# Minibinder swaps against a Microbacteriaceae mismatch repair protein

The target was a DNA mismatch repair protein from Microbacteriaceae, or possibly one domain of it. Its site combined hydrophobic and arginine side chains on strands with neighbouring loops and a stretch of helix.

Target sequence: MSRAGLALVRVHDDLWRVTRTDGEVLGYVERFEVVGGLRYRAKRYIARQGRFVAMGDFWGFESAVDCF

Starting minibinder, 94 residues: NLEERVRDLRGVIAGRLTYLIITPIEKKTKAPQKILKSAEEYRKEGKKPDIGKLIKELDEDEELSEEDKEFLKKKLKEFDKLVEKLERELRRRQ

Co-folded model of the target and the binder:
Amino acid sequence: MSRAGLALVRVHDDLWRVTRTDGEVLGYVERFEVVGGLRYRAKRYIARQGRFVAMGDFWGFESAVDCF
Amino acid sequence: NLEERVRDLRGVIAGRLTYLIITPIEKKTKAPQKILKSAEEYRKEGKKPDIGKLIKELDEDEELSEEDKEFLKKKLKEFDKLVEKLERELRRRQ
Repeated sequence: MSRAGLALVRVHDDLWRVTRTDGEVLGYVERFEVVGGLRYRAKRYIARQGRFVAMGDFWGFESAVDCF
Repeated sequence: NLEERVRDLRGVIAGRLTYLIITPIEKKTKAPQKILKSAEEYRKEGKKPDIGKLIKELDEDEELSEEDKEFLKKKLKEFDKLVEKLERELRRRQ
């Protein structure tokens, strides 16, 4: 049940917005090219600090999503 | 590629530790900073966090509230279980 309640909206070719099903925006996953292929960066918004925190760079899209 | 998958799995655990446990703490005293460093070492080097030492650092941190100490200890214990489960599974696959 802990993974229920997330939605992904692809807002650009290489950018997904991660939201709760109630509409709250949790952060973003972005895709970028490196030597060796494509990687995915998960960034989570911290409202109290007014900034994004990079959760990590990942080879798998699902791994980046697992950070939310 | 197995190496990439291992790095991703450790990275998810480290990232969640950084965000869900430490980043919301308003005050960045000594113990939270050491927890962040330990999470980064796990991500980069696969060095398992020494949870007992980190809990001791929390107990000795005079600037954290008792509520924050208890919250962080609980979350550290939860993530210790995740790290141990992952690392045990990785050893089985060798």

All structures and binding effects described here were computed, not measured.

The binder's first helix lay across the site. At one end, binder Glu4 rested against target Trp59, while binder Asp8 hydrogen-bonded to target Ser63 and the backbone of Trp59 and Gly60. Binder Val12 sat against target Phe58, Ser63 and Asp66, and binder Arg16 bonded to the Asp66 backbone. Further along, binder Tyr19 covered target Arg44, Ile46 and Met55.

Each trial applied swaps to the incumbent, the best design up to that point, and was compared with it.

## The first helix across the site

Trial 1 combined D8I, V12F and Y19I, and the modelled interaction got much weaker. The variant could not be placed reliably on the target. Isoleucine cannot make the side-chain hydrogen bonds of binder Asp8, and phenylalanine may have crowded position 12, but the effects could not be separated.

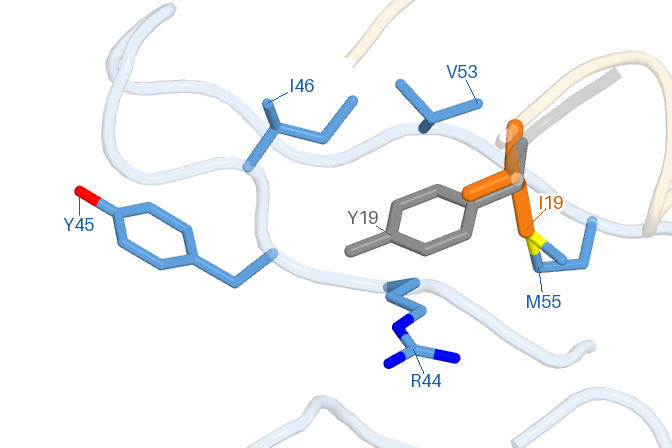
Y19I, with the variant overlaid on the earlier pose, showing the old side chain in gray, the new in orange, and target residues including Arg44, Ile46 and Met55 in blue. Throughout, dashed lines are the polar contacts of just the one model drawn; some don't hold up in repeat predictions, and the text doesn't count them.

With I22Q and E63D in trial 2, the modelled interaction got weaker. Binder Gln22 hydrogen-bonded to target Arg51, where isoleucine had made no lasting contact, and binder position 63 stayed off the interface. Binder Lys75 gained a salt bridge to target Asp66, while binder Arg16, Tyr19 and Pro24 lost their hydrogen bonds to the target. These mixed changes did not identify a cause.

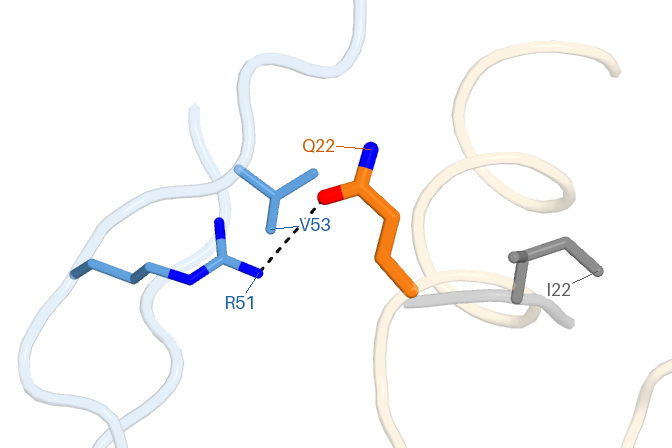
I22Q beside target Arg51 and Val53.

Trial 3 tried E4F, R16K and Y19L, giving a much weaker modelled interaction. No dependable binding arrangement emerged. Lysine kept the charge of binder Arg16 without its branched hydrogen-bonding group, and leucine lacked the ring and hydroxyl of binder Tyr19. Either change, or the new phenylalanine, could have contributed.

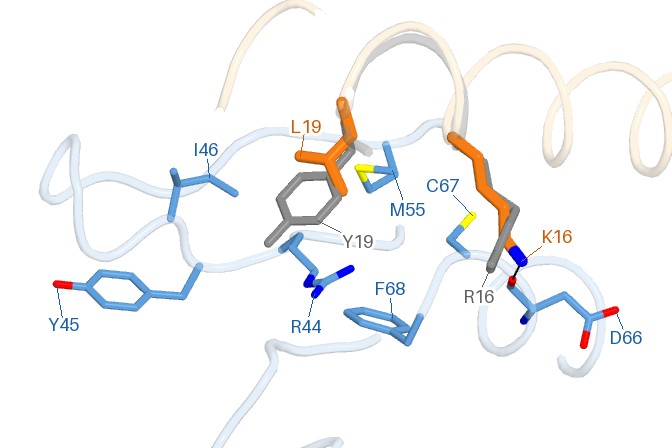
Y19L and R16K near target Arg44, Ile46, Met55 and Asp66.

R16S and E26D, in trial 4, also left the modelled interaction much weaker. The binder's placement became uncertain. Binder Glu26 had only grazed target Arg48, so the likelier cause was serine being too short to reach the target's Asp66 backbone.

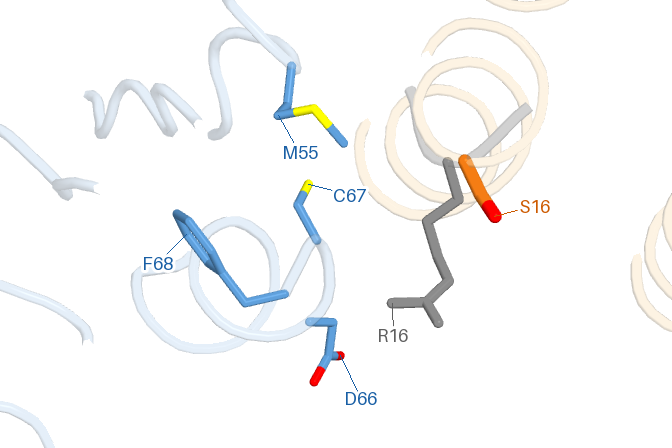
R16S, overlaid on the earlier pose, near target Met55, Asp66, Cys67 and Phe68.

## The helix ends, at target Trp59 and Arg51

Trial 5 brought together E4Q, A14Q and I22Q, and the modelled interaction got stronger. Binder Gln4 still lay against target Trp59, and binder position 14 made no persistent contact. Binder Gln22 hydrogen-bonded to target Arg51 and, through its backbone, to target Gln49. Binder Tyr19 added contact with target Val53.

The salt bridge gained and hydrogen bonds lost in trial 2 were gained and lost here too, so they did not explain the opposite outcomes. The accompanying swaps or the extra contacts may have made the difference. All three swaps entered the incumbent.

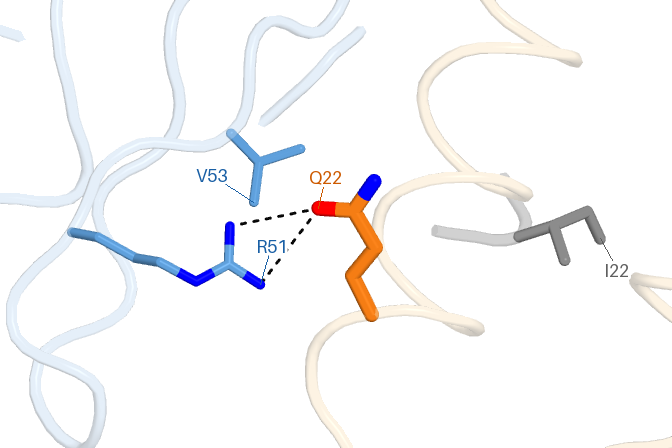
I22Q near target Arg51 and Val53, with the old binder overlaid on the new pose.

After Q4I and R16T in trial 6, the modelled interaction was much weaker. The complex was too uncertain for its contacts to be read. Binder Arg16 had been close to target Arg44, but removing that like charge brought no net benefit. Both new residues were β-branched, which may have unsettled the helix.

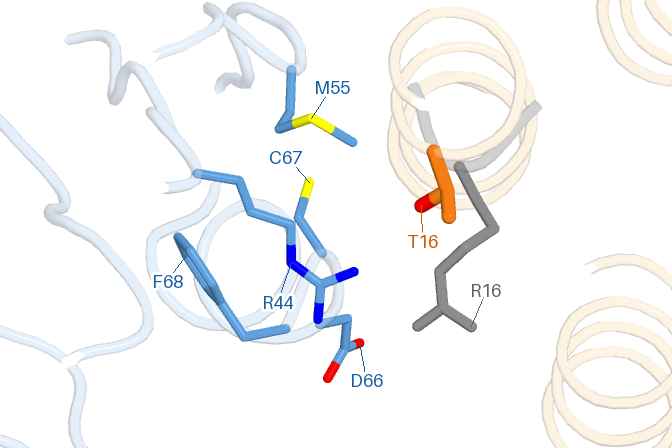
R16T near target Arg44, Met55 and Asp66.

## Around target Asp66 and the neighbouring strands

Trial 7 paired Q4M with F71K and made the modelled interaction much weaker. Binder Met4 kept the contact with target Trp59. On the binder's fourth helix, Lys71 lost phenylalanine's light touch on target Asp66, and binder Lys75 lost its salt bridge. Phe71 may have supported the binder's own fold, although the contacts did not establish this.

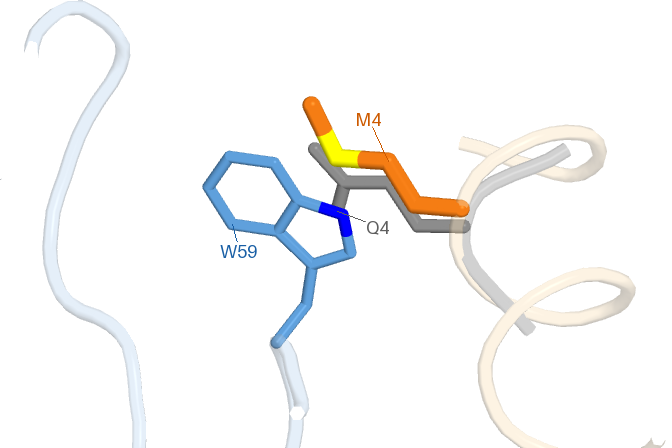
Q4M beside target Trp59.

In trial 8, R16A, Y19V and F71A produced a much weaker modelled interaction. Neither alanine held a target contact. Binder Val19 still met target Arg44, Val53 and Met55 but no longer reached Ile46. The bond from binder Gln22 to target Arg51 disappeared, as did the Lys75 salt bridge. Shrinking three large side chains probably loosened the fit.

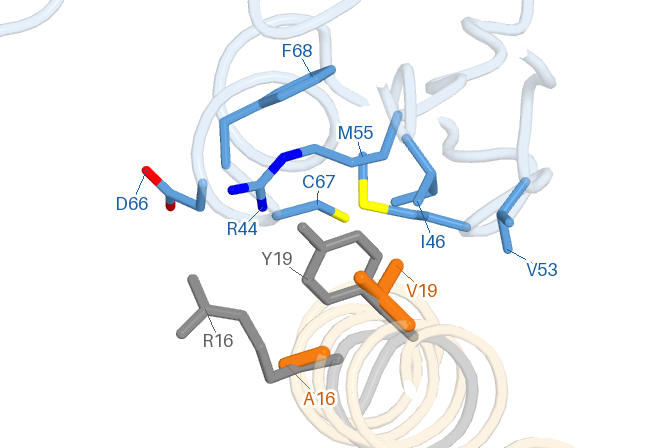
Y19V and R16A near target Arg44, Ile46, Met55 and Asp66.

Trial 9 introduced V12A, F71W and K75R, and the modelled interaction became much weaker. The binder had no well-defined position. Alanine would cover less of target Phe58 than valine had, and the bulkier fourth-helix residues might have fitted poorly near target Asp66.

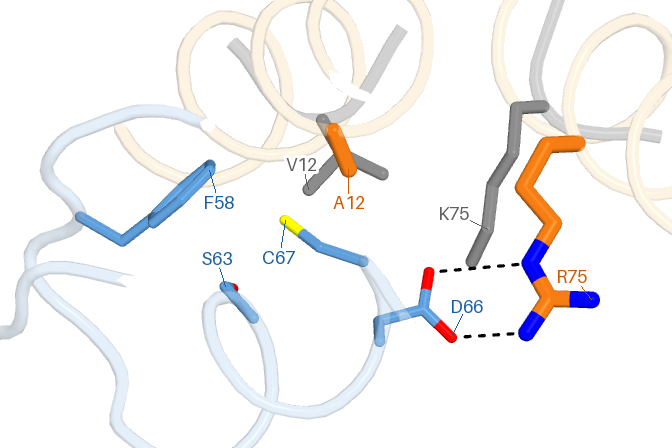
V12A and K75R near target Phe58, Ser63, Asp66 and Cys67.

With Q22D, E26S and F71W, trial 10 yielded a much weaker modelled interaction. Binder Asp22 lost glutamine's bonds to target Gln49 and Arg51, despite a charge complementary to the arginine. Binder position 26 remained out of contact, and binder Trp71 brushed target Asp66 much as phenylalanine had. This suggested that reach mattered more than charge at position 22, though tryptophan could also have carried a cost.

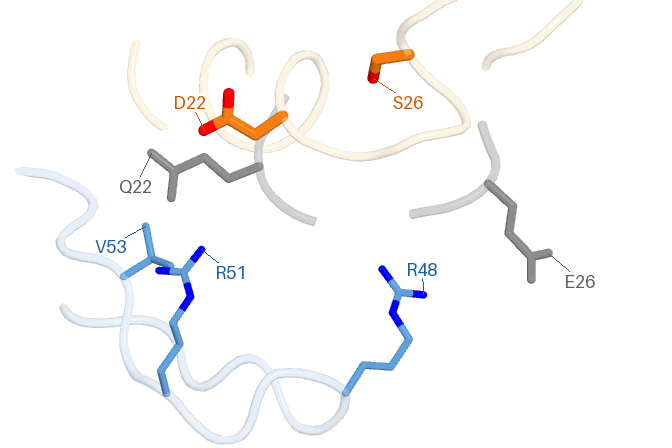
Q22D and E26S near target Arg48, Arg51 and Val53.

G15E, Y19V and E26Q followed in trial 11, where the modelled interaction got much weaker. No trustworthy placement was found. Binder Gly15 had lain just within reach of target Met55, so glutamate may have lacked room, while valine again offered less surface than binder Tyr19.

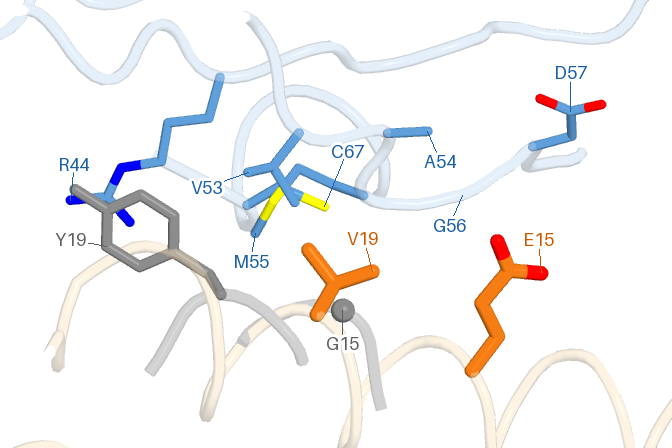
Y19V and G15E, overlaid on the earlier pose, near target Arg44, Val53 and Met55.

Trial 12, I25V with F71Y, left the modelled interaction about the same. Binder Tyr71 added a hydrogen bond to the backbone of target Asp66, while binder Val25 gave up faint contacts with target Arg48 and Gln49. A ring of phenylalanine's size seemed acceptable at position 71, but neither swap was kept.

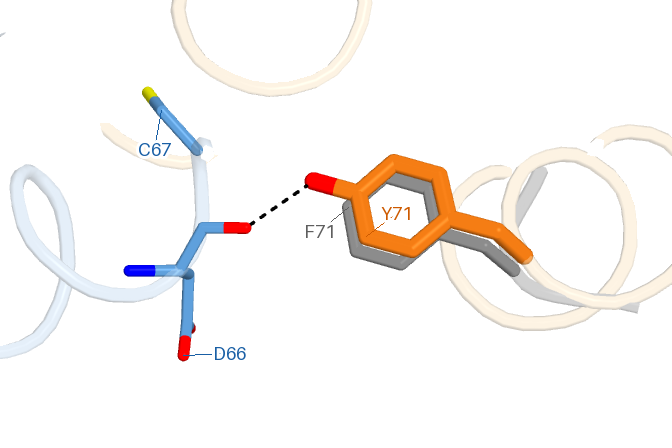
F71Y beside target Asp66 and Cys67.

## From target Phe58 to the Arg48 loop

Trial 13 tested V12R and R16W, and the modelled interaction got weaker. Binder Arg12 kept valine's neighbours and formed a salt bridge with target Asp66, while binder Lys75 lost its own and lay near the like-charged target Arg44. Binder Trp16 only skimmed target Met55. One charge pair had apparently replaced another, and the large ring added little packing.

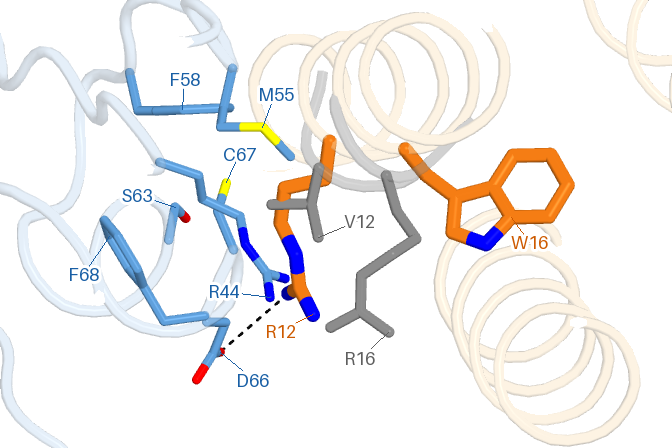
V12R and R16W near target Met55, Phe58, Ser63 and Asp66.

Y19A, T23L and I25D made the modelled interaction weaker in trial 14. Binder Ala19 retained only target Met55, losing Arg44, Ile46 and Val53. Binder Leu23 lacked threonine's backbone bond to target Gln49, and binder Asp25 made no lasting contact. Uncovering the hydrophobic strand surface was a plausible cause, though not an isolated one.

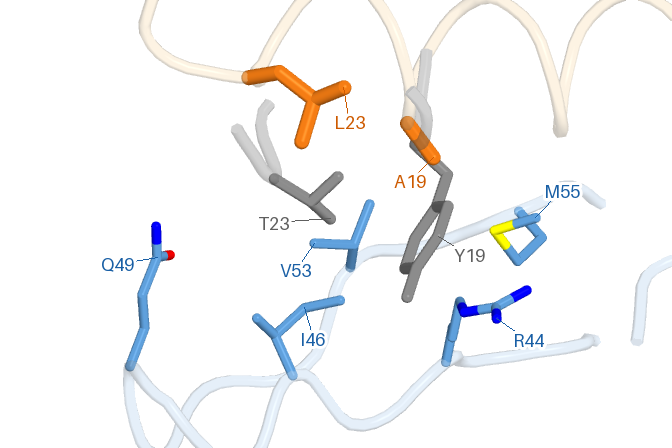
Y19A and T23L near target Arg44, Ile46, Gln49 and Met55.

In trial 15, V12N and T18S led to a weaker modelled interaction. Binder Asn12 bonded to the backbone of target Ser63 but lost valine's contact with Phe58, while binder Ser18 remained marginal. Binder Gln4 and Asp8 both lost hold of target Trp59. New contacts with target Val53, Cys67 and Phe68 apparently did not make up for leaving the aromatic patch.

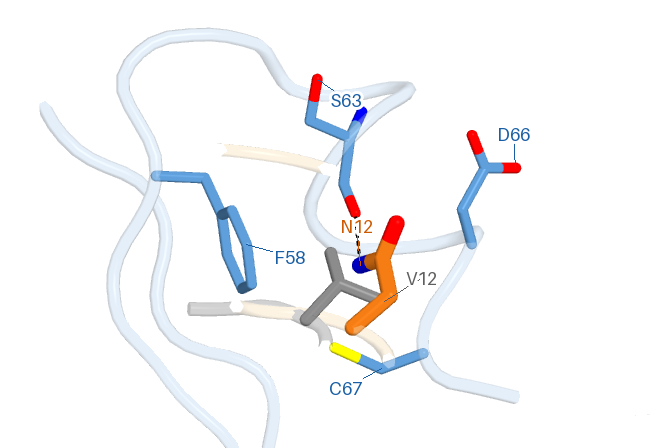
V12N near target Phe58, Ser63, Asp66 and Cys67.

Trial 16 combined P24Y and G46L, and the modelled interaction got stronger. Binder Tyr24 lightly touched target Arg48, where the incumbent's proline had no stable contact, and binder Leu46 stayed off the interface. Binder Val12 gained target Cys67, binder Gln22 gained target Val53, and binder Arg16 left target Arg44 and regained the Asp66 backbone. The Lys75 salt bridge was lost. The gain may have come indirectly, through a better-seated first helix, and neither swap could be credited alone. Both were kept.

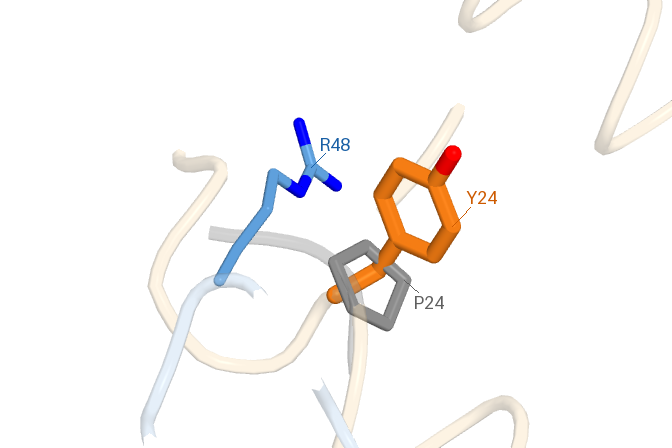
P24Y beside target Arg48.

## The whole interface

The trial 16 design was the best overall, carrying E4Q, A14Q, I22Q, P24Y and G46L. Its modelled interaction was much stronger than the starting design's. Its confidently predicted interface also included a salt bridge from binder Asp68 to target Arg48.

Final sequence: NLEQRVRDLRGVIQGRLTYLIQTYIEKKTKAPQKILKSAEEYRKELKKPDIGKLIKELDEDEELSEEDKEFLKKKLKEFDKLVEKLERELRRRQ

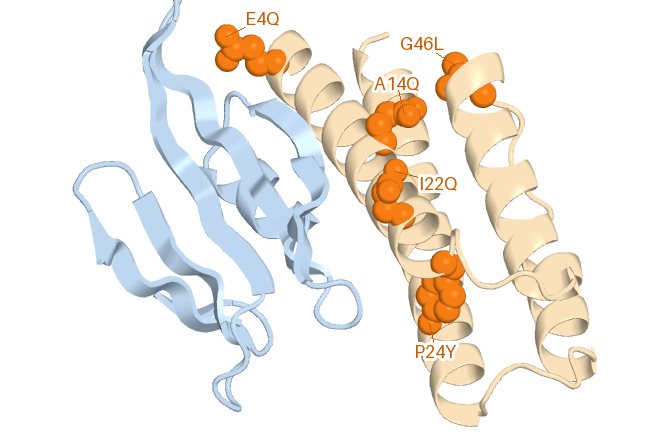
The final complex, with the target in pale blue, the binder in pale orange, and side chains that differ from the start as orange spheres.

The predictions favored a helix with hydrophobic contacts in the middle and hydrogen bonds toward both ends. Binder Asp8 supplied a short polar group for the target's Trp59–Gly60 backbone and Ser63. Position 12 suited a compact hydrophobic residue against target Phe58, position 16 an arginine reaching the target's Asp66 backbone, and position 19 a broad aromatic side chain over target Arg44, Ile46 and Met55. At position 22, neutral glutamine engaged target Gln49 and Arg51 where aspartate did not.

The predictions disfavored designs that replaced binder Val12 or Arg16, shrank Tyr19, put glutamate at position 15, or used lysine, alanine or tryptophan at position 71. Because swaps always came in groups, these preferences remained inferences. Overall, the predictions favored preserving the first helix's fit over adding a hydrogen bond or salt bridge at its expense.